# Fitting a helical minibinder to the ferric uptake regulation protein

The binder covers a patch of the ferric uptake regulation protein where helices and loops bring hydrophobic side chains alongside polar and charged ones. All structures and binding effects described here are computed, not measured.

Target sequence: MINFIEILKEHKIAPSLQRIKILEYLHNYKTHPTADMIYKALIDEIPTLSKTTVYNTLKTFVEKGILAELSLFENEVRYEYNTEPHIHFKCVNCGKIFDISASYECLKNKDVDGHKVLEHHINLKGICKNCRKKER

Starting binder, 91 residues: MTFKELLEKLKKFAEKRAKDEEIEMADLIFDSFKDLFEIIKNVKDLKEAKKLLKKQYKFVKSFLDNEQILNFLEFFKKEFKKAIKEKYKNQ

In silico complex, binder last:
């Protein structure tokens, strides 16, 4: 069982029931949601929740290292629970974002052409397998 | 009793009965209902106020499995509901 209170404390974030629930949502659902998607998913359960609280909570979680902020495509910011580096695929037909676990050789390199690499970001655009089936 | 007085009484009641490891959860519960109070201040409809209390109670309850804290939450919900009814009676 995951102790979300302890995770928040380890990252120097004061717990609250709303912060716990937002973190739990992102831990359990790997859908790469926007702040608005998180708000819409939680507002019926948390009647005191505001969009401002969701935005500020996510900003804090990114600043404190719990979440990664994904500005992968267009002007839309997405969030994910902090995990190992991986590849993101966006379907241009349905708009879903998928995690691709395939390894690219360049993701292993900490030094490229004499440059010290701090982060790797690989983003793919295409047509997902479900949408390809519908085209057939 | 005003909502502020009710919240203060319930916080003191929780602190008296909670063990040290449970005091943090009591503070989180207090803060959650303080948030509810701030919203209810501007709600004009008694039915909506009671609906918000029911939802907030369900939300808070989902974090709890300690019988003493759950009994305390049930008591708090009953008193909060009485305070809501009294507020709208005087309007």
């Amino acid at each position: 069982m995951i102790n979300f209170i302890e995770i928040l404390k380890e990252h120097k974030i004061a717990p609250s029931l709303q912060r716990i629930k937002i973190l739990e949502y992102l831990h359990n659902y790997k859908t790469h949601p926007t702040a608005d998607m998180i708000y819409k998913a939680l507002i019926d359960e948390i009647p005191t929740l505001s969009k401002t609280t969701v935005y500020n909570t996510l900003k804090t979680f990114v600043e404190k290292g719990i979440l990664a902020e994904l500005s992968l495509f267009e002007n839309e910011v997405r969030y994910e629970y902090n995990t190992e580096p991986h590849i993101h695929f966006k379907c241009v037909n349905c708009g879903k974002i998928f995690d691709i676990s395939a390894s690219y050789e360049c993701l292993k390199n900490k030094d490229v052409d004499g440059h010290k690499v701090l982060e790797h970001h690989i983003n793919l655009k295409g047509i997902c397998k479900n949408c390809r089936k519908k085209e057939r | 009793m005003t909502f502020k007085e009710l919240l203060e009484k319930l916080k003191k009641f929780a602190e008296k009965r909670a063990k040290d490891e449970e005091i943090e959860m009591a503070d989180l519960i207090f803060d959650s209902f303080k948030d509810l109070f701030e919203i209810i201040k501007n709600v004009k409809d008694l039915k909506e106020a009671k609906k918000l209390l029911k939802k907030q109670y369900k939300f808070v309850k989902s974090f709890l499995d300690n019988e003493q804290i759950l009994n305390f939450l049930e008591f708090f919900k009953k008193e909060f509901k009485k305070a809501i009814k009294e507020k709208y009676k005087n309007q």

The binder's helix 2 runs past target K9, P15, L17 and T48, while its helix 3 covers target L17, I20, K21, I46 and P47. Swaps always refer to the binder, and each variant is built on and compared with the best design so far.

## Variant 1

What does E24M/M25A/L36K/I39E do in helix 2? It is predicted to bind far worse, with no reliable pose. The swaps remove a salt bridge to target K9 and put charges where L36 and I39 rested on target T48; either could be costly.

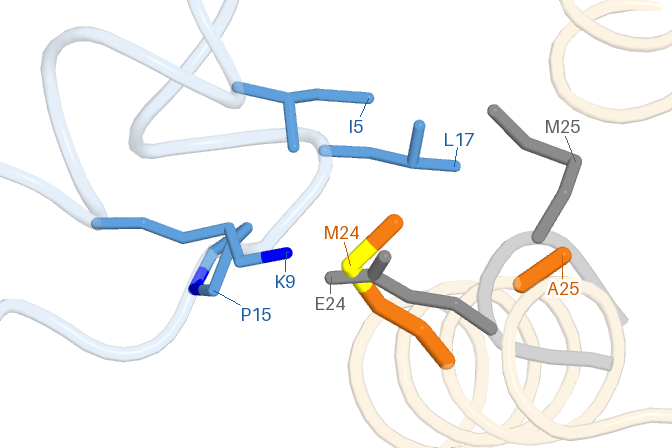
E24M/M25A near target I5, K9, P15 and L17, with old side chains gray, new ones orange and target residues blue. Dashes in these pictures mark polar contacts in a single prediction; the text counts only contacts that most of the models share.

## Variant 2

How does Q56S/V60L fare in helix 3? It ranks far lower, and its placement is uncertain. Serine may be too short to replace Q56 against target P47, while leucine may crowd target L17, which V60 contacted.

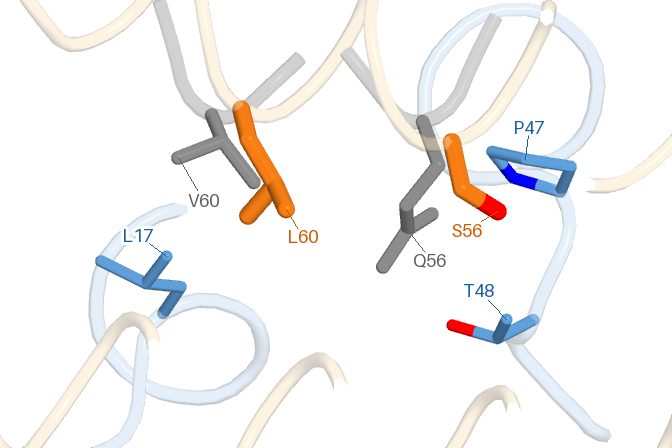
Q56S/V60L near target L17, P47 and T48.

## Variant 3

What follows from D35Q/F63W? A large predicted loss, without a dependable pose. Binder D35 lay against target T48, and F63 against target L17 and I20. Tryptophan may overfill the latter site, though its effect is not isolated.

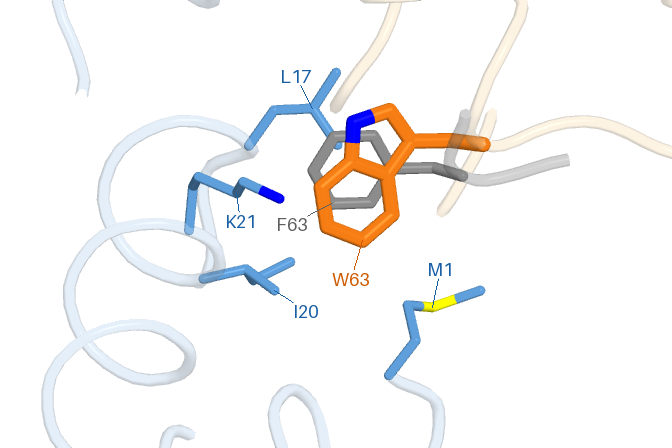
F63W near target M1, L17, I20 and K21.

## Variant 4

How does D35P/L36D/L52G/V60L compare? It is predicted to impair binding severely, leaving the pose unresolved. Proline and glycine can destabilize helices, and aspartate replaces the hydrophobic side chain that L36 laid against target T48.

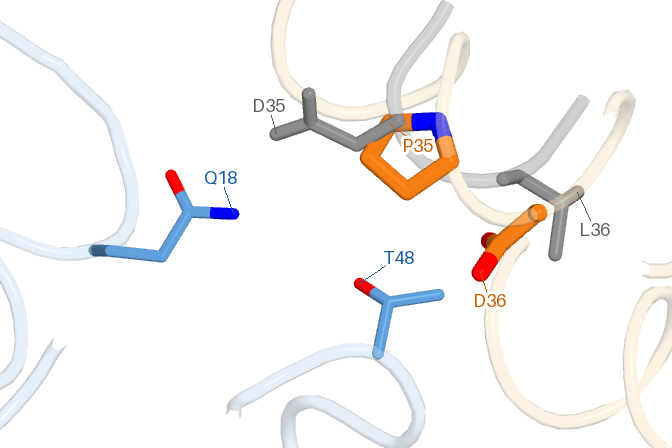
D35P/L36D near target Q18 and T48.

## Variant 5

What happens with L6I/D20P, in helices 1 and 2? This variant is predicted to bind better, and both swaps carry forward. Neither position steadily touches the target before or after. Elsewhere, binder L28 gains contact with target I5, S32 with target L17, and F59 with target E45, suggesting an indirect shift in how the helices sit.

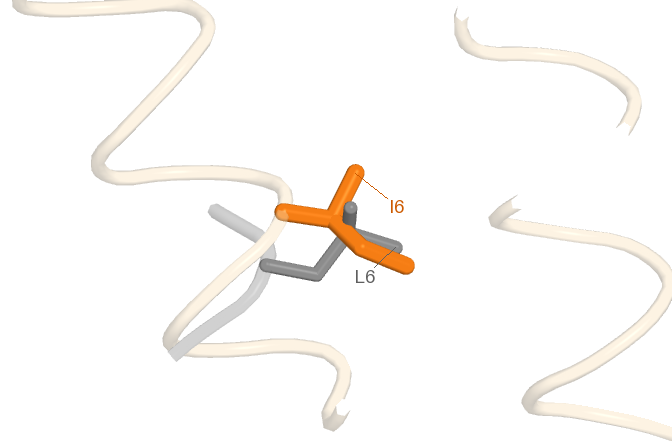
L6I in the superimposed designs, with no target residue near enough to draw.

## Variant 6

Where does E24L/M25V/L28W/F59Q rank? Far lower, with no trustworthy pose. Binder F59 spanned target L17, K21, E45, I46 and P47, a surface that polar glutamine probably covers poorly. The salt bridge to target K9 also goes, and tryptophan adds bulk where L28 met target I5, P15 and L17.

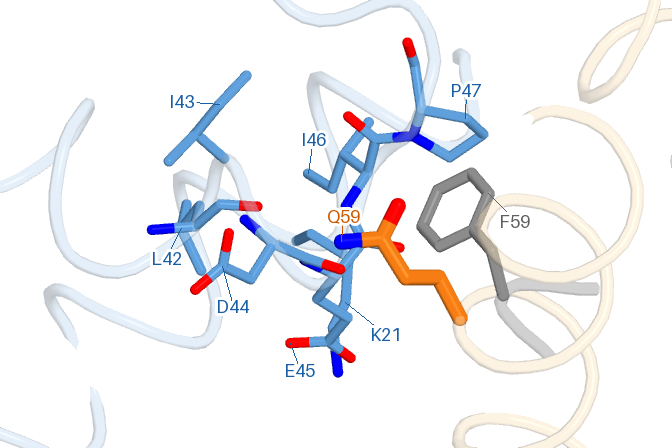
F59Q in the superimposed designs, near target K21, E45, I46 and P47.

## Variant 7

What is the effect of M25F/L28E in helix 2? It is predicted to bind much worse. Binder F25 fits against target I5, L17 and I20, where methionine made little contact. But E28 trades leucine's contacts with target I5, P15 and L17 for S16. A charge on this hydrophobic patch plausibly costs more than the ring adds.

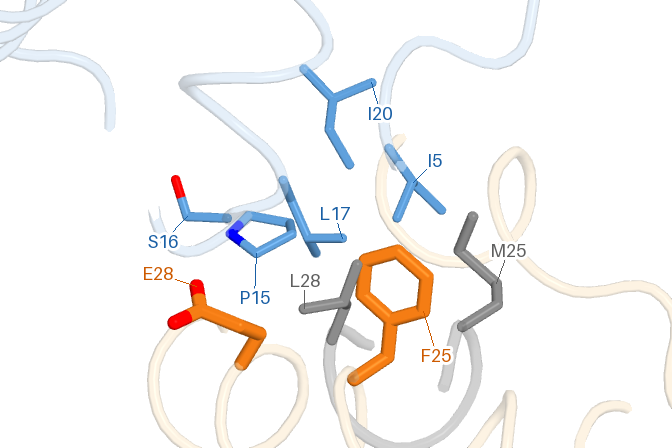
M25F/L28E near target I5, P15, S16, L17 and I20.

## Variant 8

How does K55T/S62H perform in helix 3? Predicted binding is essentially unchanged, and neither swap is kept. Binder T55 contacts target P47 as lysine did, and H62 adds hydrogen bonds to target K21 and target E24. Exposed hydrogen bonds compete with water, which may explain the lack of benefit.

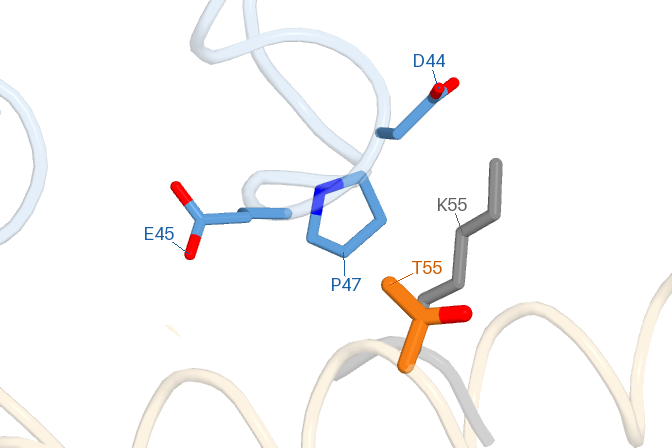
K55T near target D44, E45 and P47.

## Variant 9

What comes of E24F/I29V/L36A/F63L? The predicted loss is large. Binder F24 lies against target I5, K9 and P15 but cannot form the salt bridge. The smaller side chains all retreat: V29 loses a marginal contact with target L17, A36 only grazes target T48, and L63 keeps target L17 but loses I20 and K21.

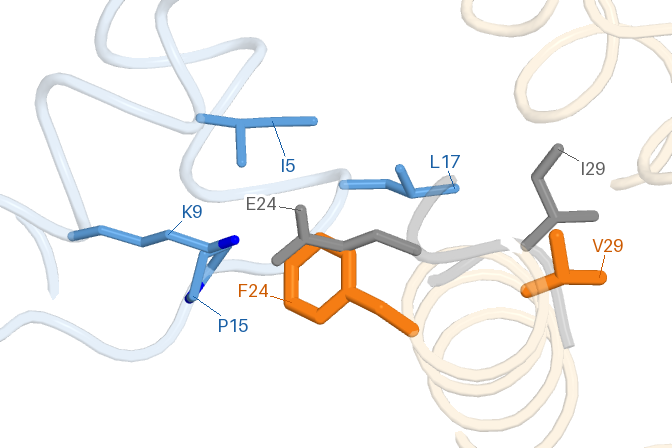
E24F/I29V near target I5, K9, P15 and L17.

## Variant 10

How does D35E/Q56R/F59A rank? Much lower. Binder E35 and R56 make new hydrogen bonds to target Q18 and T48, respectively, but A59 retains only target E45 from phenylalanine's broad footprint. Binder L28 and S32 also leave target L17. The added polar contacts apparently cannot replace the lost packing.

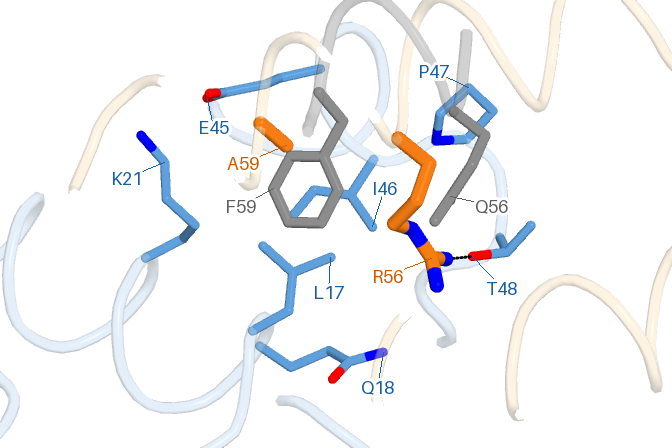
Q56R/F59A near target L17, Q18, K21, E45, I46, P47 and T48.

## Variant 11

What does I39K/Q68K/K77N do, across helices 2 and 4? It brings a predicted gain and becomes the best design so far. Binder K39 keeps isoleucine's contact with target T48 and adds a hydrogen bond to the backbone of target P47. Lysine's hydrocarbon stem and amine tip suit this double role. The helix 4 positions make no steady target contact, but their contribution cannot be excluded.

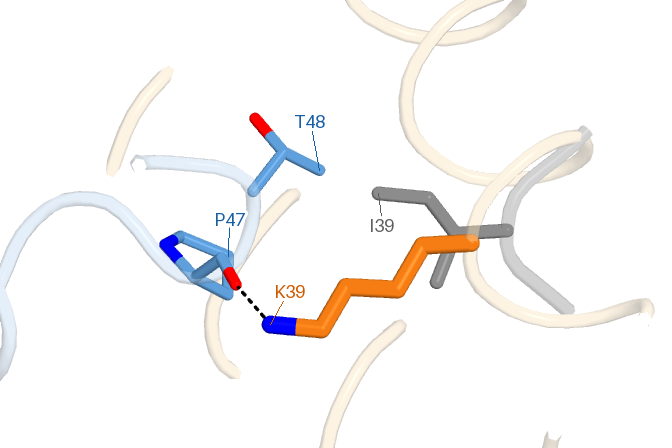
I39K near target P47 and T48.

## Variant 12

What is the result of E24K/L28Y/K39F in helix 2? It is predicted to bind far worse. Binder Y28 preserves leucine's contacts, so the other swaps are likelier causes. K24 puts a like charge beside target K9 in place of the salt bridge, and F39 stays against target T48 but cannot hydrogen-bond to the P47 backbone.

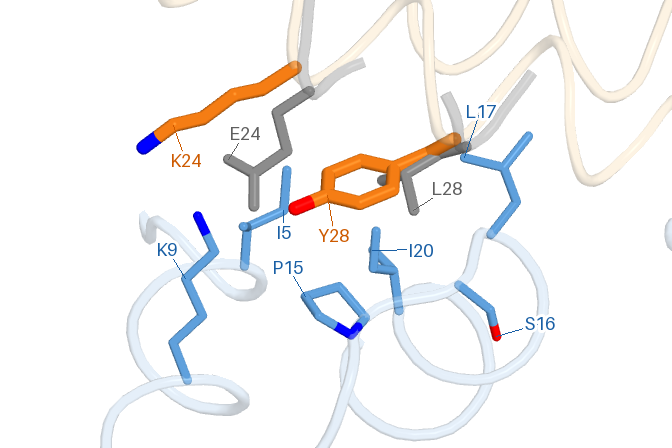
E24K/L28Y near target I5, K9, P15 and L17.

## Variant 13

How does E24W/K55F fare? It ranks far lower, with no settled pose. Tryptophan removes the charge pairing with target K9, and a rigid ring may fit beside target P47 less easily than flexible K55 did.

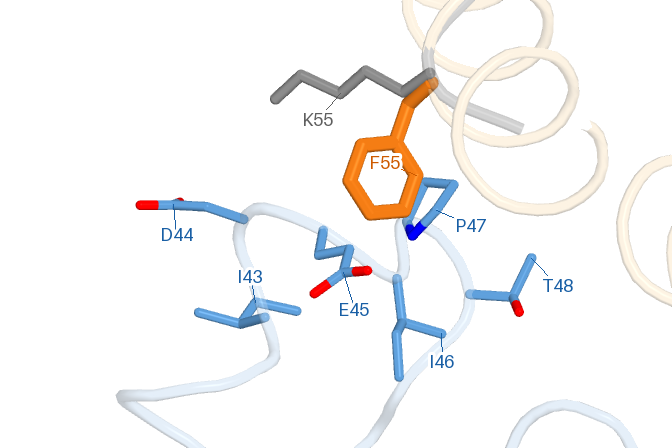
K55F in the superimposed designs, near target E45, I46, P47 and T48.

## Variant 14

What follows from L10E/F63L, in helices 1 and 3? It is predicted to impair binding. Binder L63 keeps target L17 but, as in variant 9, falls short of target I20. Position 10 has no steady target contact either way, though a charge there could disturb the binder's fold.

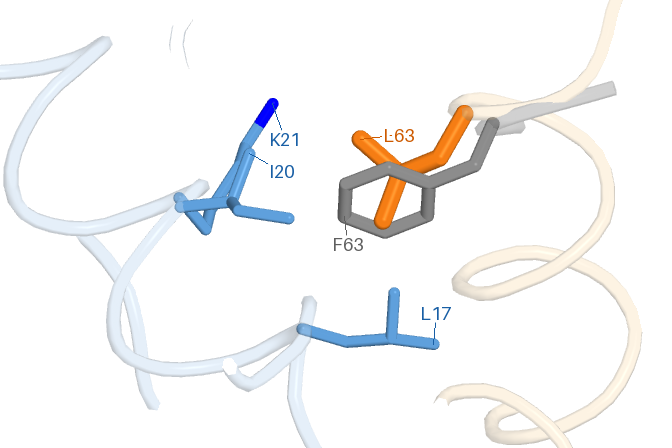
F63L near target L17, I20 and K21.

## Variant 15

Where does L28F/K55R rank? Far lower, and no pose is reliable. A ring may sit awkwardly where L28 met target I5, P15 and L17, although tyrosine kept those contacts. Arginine preserves the charge beside target P47. The contacts offer no clear explanation.

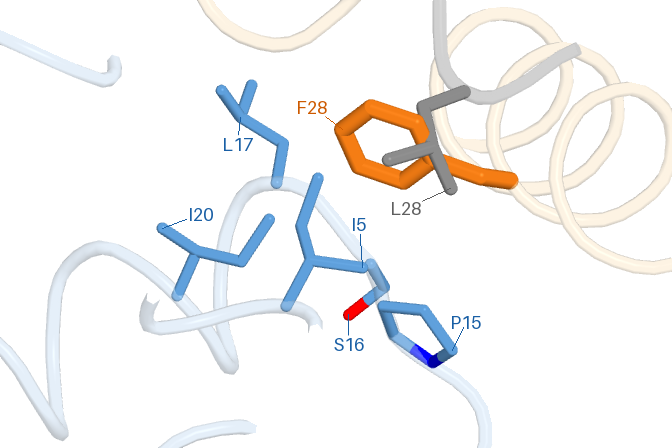
L28F near target I5, P15, S16, L17 and I20.

## Variant 16

What happens with D35E/V60I/D65K/E79K? It is predicted to improve binding, and all four swaps are kept. Binder E35, longer than aspartate, hydrogen-bonds to target Q18 and T48 while still resting on T48. Binder Q56 also gains a hydrogen bond to target T48. I60 grazes target L17 as valine did, loop residue K65 brushes target M1, and K79 makes no steady contact. E35 is a plausible contributor, though it did not rescue variant 10.

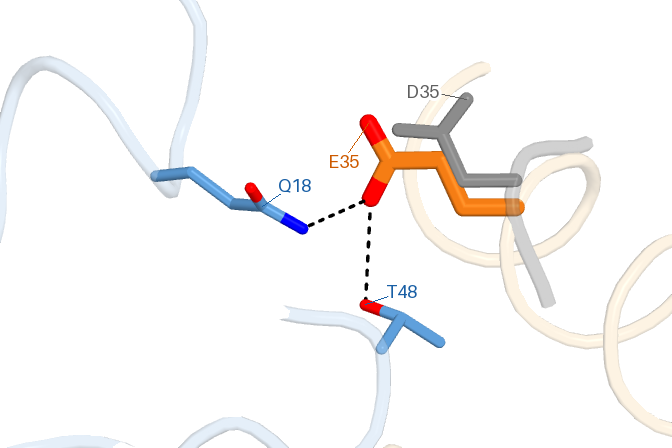
D35E near target Q18 and T48.

## Variant 17

What does L28F/E35L/I60L/F63V do? It is predicted to bind much worse, with no dependable placement. Binder L35 cannot hydrogen-bond to target Q18 or T48, and V63 offers less surface to target L17 and I20. F28 and L60, both near target L17, each appeared in earlier variants with unresolved poses.

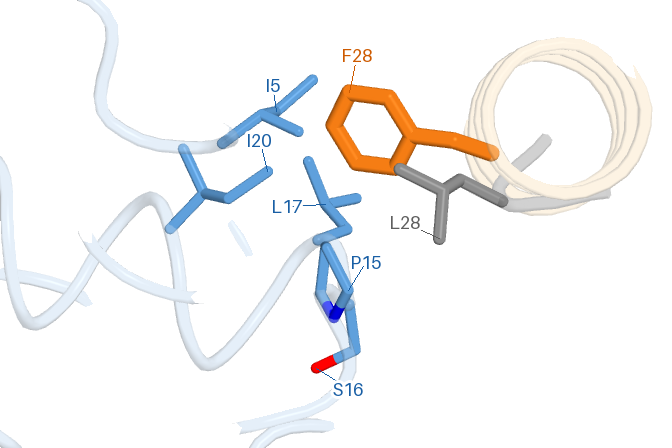
L28F near target I5, P15, S16, L17 and I20.

## What the target wants

The best design overall is variant 16, which includes the swaps from variants 5 and 11. It is predicted to bind far better than the start, with a confidently modelled interface.

Final binder: MTFKEILEKLKKFAEKRAKPEEIEMADLIFDSFKELFEKIKNVKDLKEAKKLLKKQYKFIKSFLKNEKILNFLEFFNKKFKKAIKEKYKNQ

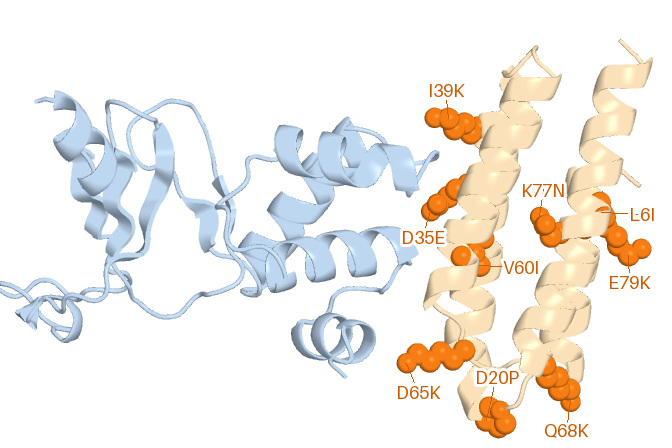
The final complex, with the target pale blue, the binder pale orange and side chains changed from the start as orange spheres.

The predictions favor a hydrophobic center on target L17: binder L28 reaching to target P15, F59 to target K21 and I46, and F63 to target I20, with small S32 alongside. Around it, they favor binder E24 paired with target K9, despite nearby target E6, and long polar side chains that both pack and hydrogen-bond. Binder E35 serves target Q18 and T48, K39 the target P47 backbone, and Q56 target T48. Binder L36 and K55 add packing on target T48 and P47, respectively.

The predictions disfavor removing the acid at binder position 24, putting a charge or ring at 28, shrinking or charging 36, placing leucine at 60, and replacing either phenylalanine at 59 or 63. Every variant combined swaps, so these preferences are inferred from patterns rather than isolated effects.